# A minibinder against a bacterial Ig-like domain-containing protein

A lysine sits at the centre of this site on the target, a bacterial Ig-like domain-containing protein. A 69-residue minibinder meets it with a strand, a loop and a helix. Every structure and outcome here is computed, and nothing is measured.

Target sequence: MKCRAILKIRDKEIPILYYSYRCHIPHYDDPNFSQIIRLHIEACEKIGNREYLPVEGDLITLMFECSGDEQFFYDWLNEGVMHNGEIHFVYNEVEIADIFQFWDCFCLKIEEGMSTGSSSMIMTIYLSPGIIKRNNLEPKEKVWKVSEVSQKQLVQAVSESNEEKVAEIIEVYWKDSEGNIINELPYNEEVTLYAKVKNASNGEKVSFKISDDLGNIITVIDGCDIDKDGIAVVLNFCINNYNK

Starting binder: GLLVVAERRRGDGSSVNYAFYFDPDEDVKIRWPLYPSVRSDNELDEREIAALIRIGRRFLAIRRARRAQ

That lysine is target K209. All substitutions are in the binder, and target residues are marked as such. Each variant is compared with the baseline, the best design so far.

## The paired strand and its surroundings

V5 pairs its backbone with target K209. Is V5E a good or bad idea for binding? Bad: predicted binding drops sharply, and no reliable pose emerges. Glutamate probably suits this strand less well than valine, and its charge may be costly to bury.

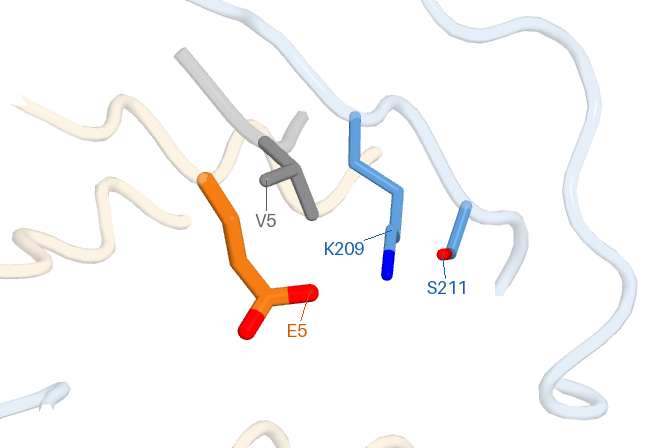
V5E beside target K209 and S211, with the old side chain gray, the new one orange and target residues blue. Only one of the repeated predictions is pictured each time, with dashes for its possible hydrogen bonds; some don't hold up in repeat predictions, and the text doesn't count them.

Y35 rests on target V143, A50 grazes target L214 and G215, and D41 and F59 lack steady partners. Which way does binding move with Y35F, D41V, A50R and F59L? Upward, in the prediction, and this becomes the baseline. In a shifted pose, F35 meets target A43, while V41 lies against target K209 and hydrogen-bonds to it through the backbone. R50 and L59 make only glancing contact. Added nonpolar contact may help, but no substitution can take sole credit.

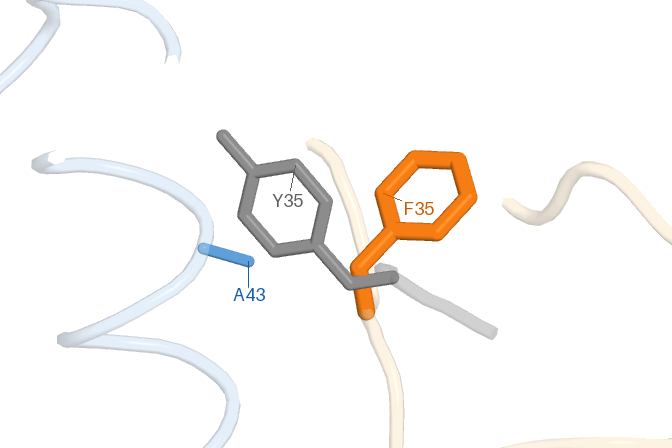
Y35F near target A43, with the old binder laid onto the new pose.

N42 now only brushes the target, while I49 nestles against target K209, G215 and I217. Do N42Q and I49Y leave the target bound more firmly? No, far less firmly by prediction, with no dependable pose. Tyrosine may crowd the space isoleucine fills, though N42Q could also be responsible.

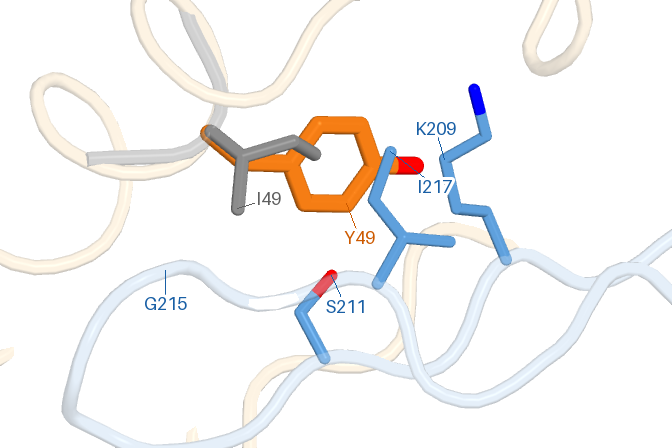
I49Y laid onto the earlier pose, with target K209, S211, G215 and I217.

V5 still pairs with target K209. Does the V5W variant hold on more tightly? Seemingly not; its modelled grip loosens greatly, and its placement is uncertain. Since both glutamate and tryptophan fare badly, this position probably needs a compact, strand-favoring side chain.

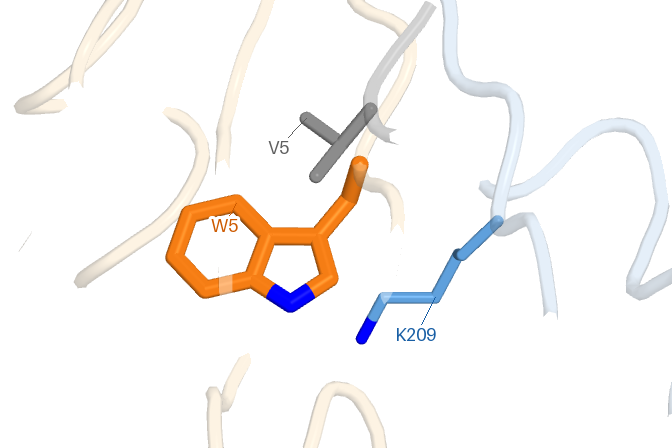
V5W beside target K209.

R10 lies at the fringe of target E204. Would R10L bind more weakly than the baseline, or more strongly? More strongly, the prediction says, so it is carried forward. The pose shifts, L10 settles on target A167, and R8 and R31 gain hydrogen bonds to the backbones of target E168 and I170, respectively. A6 leaves target I169. Leucine plausibly suits the small nonpolar patch better than arginine.

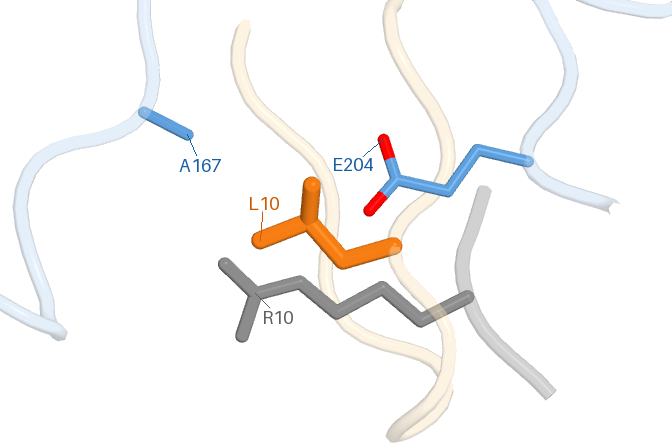
R10L with target A167 and E204.

## The binder's loops

K29 lies against target E171, forms a salt bridge with it and hydrogen-bonds to the backbone of target V172. Is K29P a good idea? Yes, predicted affinity rises, and it joins the baseline. P29 hardly reaches the target, but the pose shifts: L2, A6 and F22 gain target I210, I169 and Y173, respectively, while contacts with target N183 are shed. Proline may stiffen the loop and help seat the sheet.

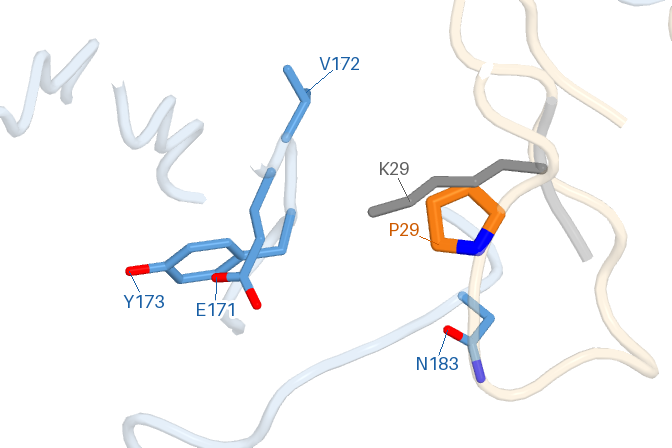
K29P with target E171, V172, Y173 and N183.

F35 now skims target I36 and V55, and R54 skims target E45. In which direction do F35P and R54V take binding? Upward: computed binding improves, and both are kept. With another shift, P35 meets target E42, P33 meets target K46 and V4 reaches target V172. V54 has no lasting partner. A firmer loop is one explanation, but the two effects cannot be separated.

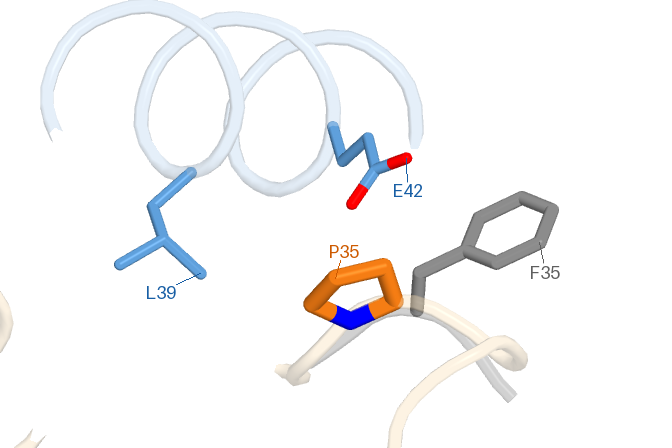
F35P near target L39 and E42, with the old binder laid onto the new pose.

E26 hydrogen-bonds through its backbone to target N183. Is the target held more firmly with E26S? No, about as firmly in the prediction, so the baseline stands. Serine keeps that bond, which may be why the side chain matters little.

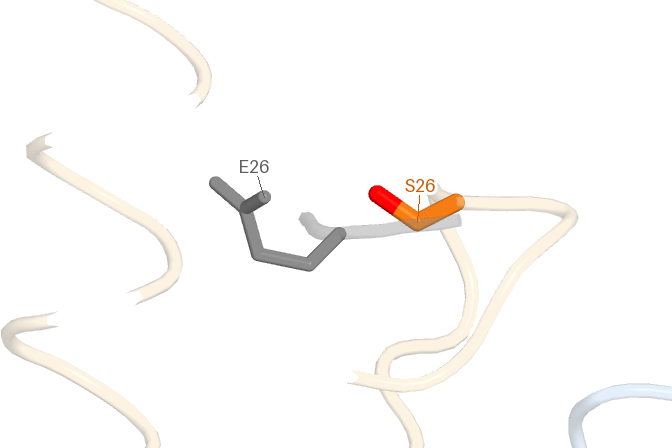
E26S, with no target residue close enough to draw.

## Across the sheet

Y18 covers target E168 and I169. Does Y18L grip more tightly? Seemingly not; its predicted hold loosens. Leucine keeps only target I169, and R31 loses its salt bridge to target E168 and its packing against target I170. The broad ring probably supports the arginine as well as covering the target.

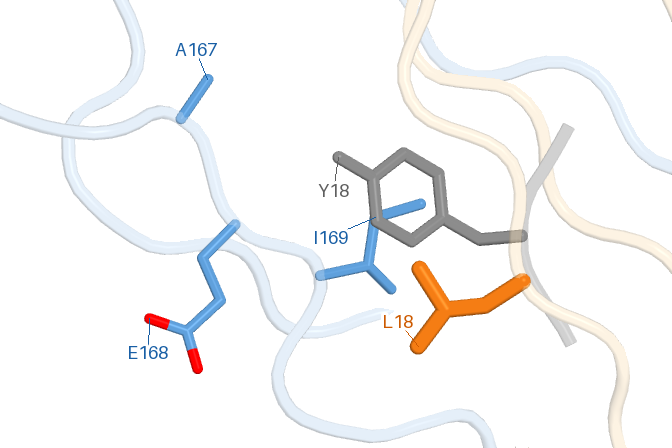
Y18L with target A167, E168 and I169.

L10 touches target A167, R31 bonds with target E168, I169 and I170, E46 rests on target I217, and L34 has no steady partner. Would L10K, R31M, L34W and E46F together bind more weakly or more strongly? Much more weakly, by prediction. In the shifted pose, W34 finds target H40 and A43, and F46 finds target G215, but K10 loses contact and M31 only grazes target I169. Losing arginine's polar network may outweigh the new packing, although no single cause is isolated.

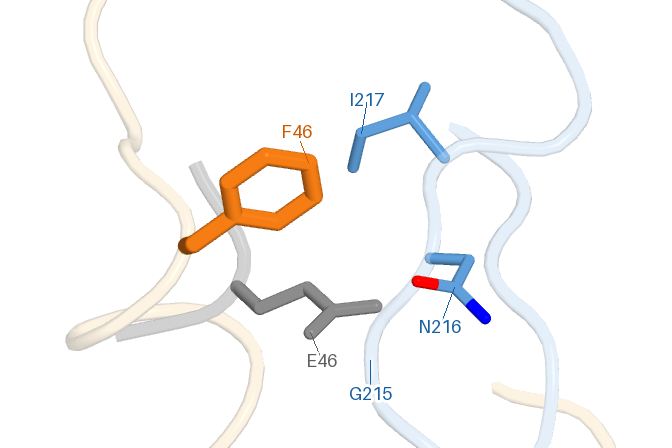
E46F with target G215, N216 and I217.

L3 and R9 pair with target S211 and K205, V41 holds target K209, and A65 touches target V146. Is combining L3W, R9D, V41T and A65V a good or bad idea? Bad; computed binding falls steeply, and the binder sits differently. W3 stays paired, D9 does not, T41 moves to target L39 and E42, and V65 leaves target V146. Aspartate, a poor strand former, may be repelled by target E204, but the other substitutions could contribute.

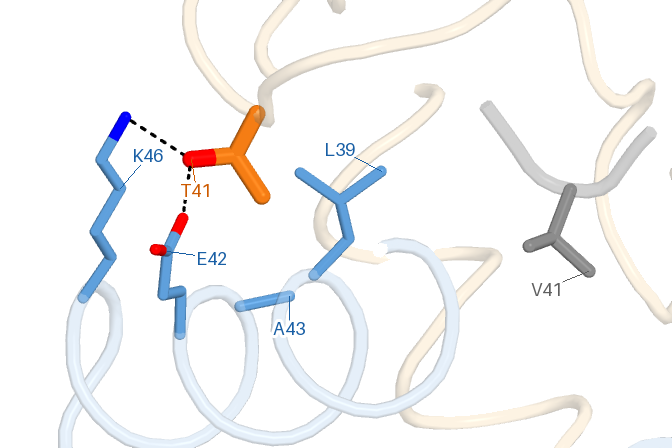
V41T with target L39, E42, A43 and K46, the old binder laid onto the new pose.

A6 tucks against target I169 and F208. Which way does A6I move binding? Downward: modelled binding deteriorates. Isoleucine adds target V172, but V4 loses target V172 and W174, and L2 loses target I210, each finding other partners. The extra bulk seems to displace its neighbors.

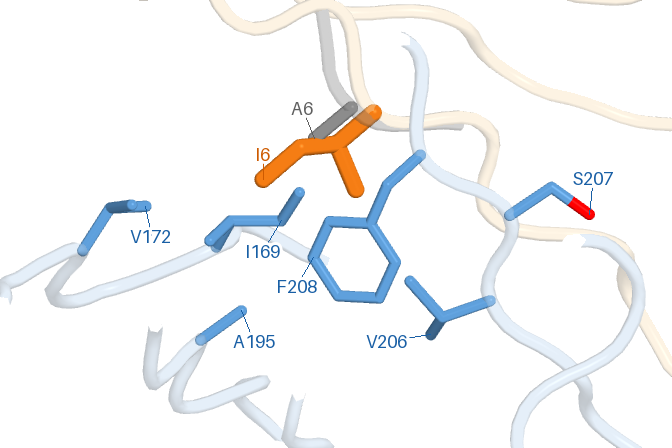
A6I among target I169, V172, V206 and F208.

G1 pairs with target D213, while R8 bonds to the target backbone and forms a salt bridge with target E204. I49 contacts target K209, G215 and I217, and I62 contacts target M82 and F106. Do G1K, R8P, I49V and I62M secure the target more firmly? No, less firmly, as predicted binding goes. K1 merely rests on target D213, P8 keeps only target I169, V49 loses target K209, and M62 moves to target W144. The loss of arginine's bonds is a plausible cause among several.

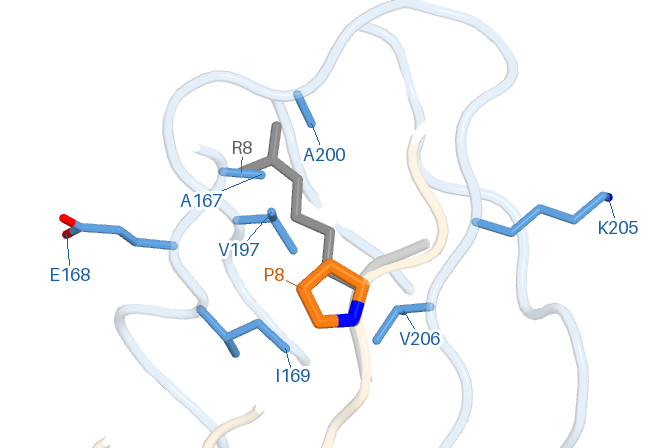
R8P with target residues including E168, I169 and V197.

## The helix and the rim

E46, R47 and I53 contact target I217, Q35 and D213, respectively, and I55 lies on target L39 and H40. Does a variant with E46D, R47E, I53A and I55L hold tighter? Seemingly not; its predicted grip stays similar, and it is not kept. These contacts fade or vanish, while R50 gains target G215. They may contribute little, or the effects may offset each other.

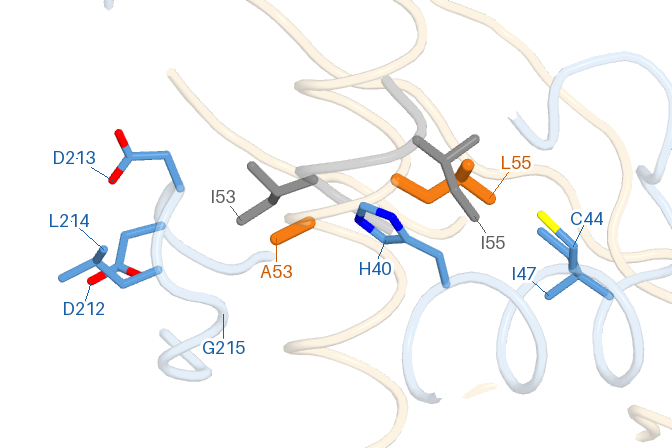
I55L and I53A with target residues including H40, D213 and G215.

On the strand, E7 pairs with target S207 and lies against it. Would E7R be weaker or stronger? Weaker, most likely, in the computed complex. The backbone pairing survives, but the packing goes, and V16 loses target A167. Reversing the charge near the target strand's lysines may be unfavorable, though the contacts do not establish this.

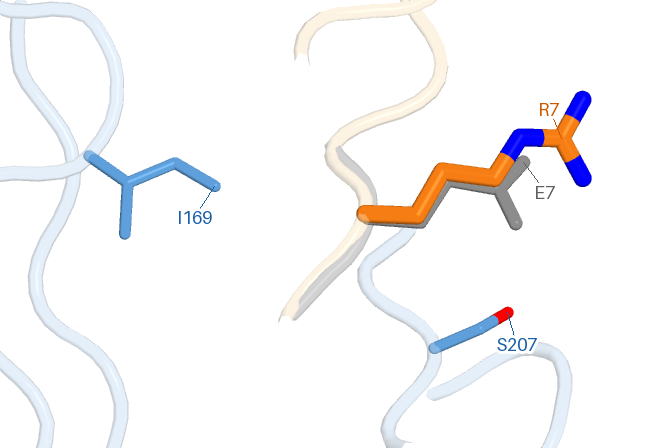
E7R with target I169 and S207.

R58 leans on target P54 and F106. Is R58K a good idea or a bad one? Neither, really: predicted binding holds steady, and the baseline stays. Lysine has no stable partner, suggesting that arginine's contacts here are dispensable.

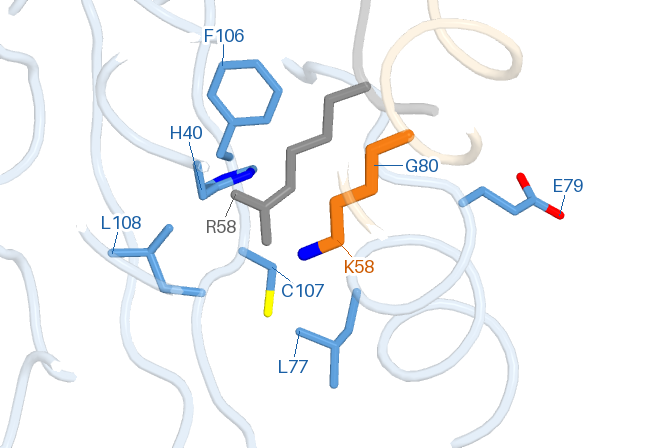
R58K with target residues including H40, E79 and F106.

Loop residue D27 just reaches target N183. Does D27E move binding up or down? There is no clear predicted change, and D27 stays. Glutamate keeps the same charge and the same faint contact, which likely explains the tie.

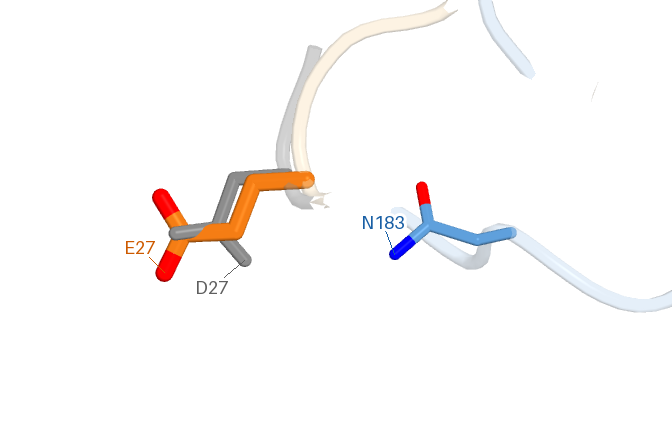
D27E beside target N183.

With R58 still against target P54 and F106, does R58Y fasten the target more firmly? No, about equally by prediction, so it is not adopted. The pose shifts, tyrosine meets target I36, L39 and H40, and V54 gains target A43. P33, P35 and I55 lose contacts with the same target helix, so gains and losses may cancel.

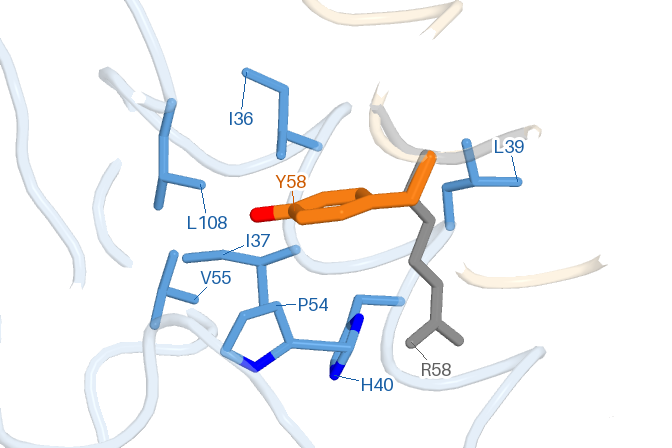
R58Y near target I36, L39, H40 and P54, with the old binder laid onto the new pose.

## The whole interface

The best design carries R10L, K29P, Y35P, D41V, A50R, R54V and F59L, and is predicted to bind far better than the start.

Final binder: GLLVVAERRLGDGSSVNYAFYFDPDEDVPIRWPLPPSVRSVNELDEREIRALIVIGRRLLAIRRARRAQ

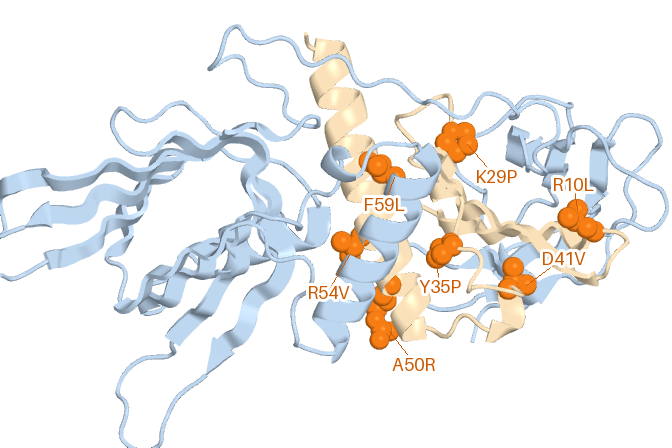
The final complex, with the target pale blue, the binder pale orange and side chains that differ from the start as orange spheres.

The predictions favor a binder strand whose positions 3, 5, 7 and 9 pair with target S211, K209, S207 and K205. Along it, they prefer compact V5, small A6, acidic E7 and nonpolar L10, with L2 and V4 seated against target W174 and I210. Around target E168 and I169, they favor aromatic Y18. Variants with several substitutions lend less direct support to hydrogen-bonding arginines at 8 and 31, and to aliphatic V41 and I49 against target K209.

Proline is favored in the loop at 29, and possibly at 35, while positions 26, 27 and 58 tolerate the substitutions tried. The predictions argue against acid or bulk at 5, extra bulk at 6, charge reversal at 7, and trading the sheet's polar bonds for scattered hydrophobic contacts.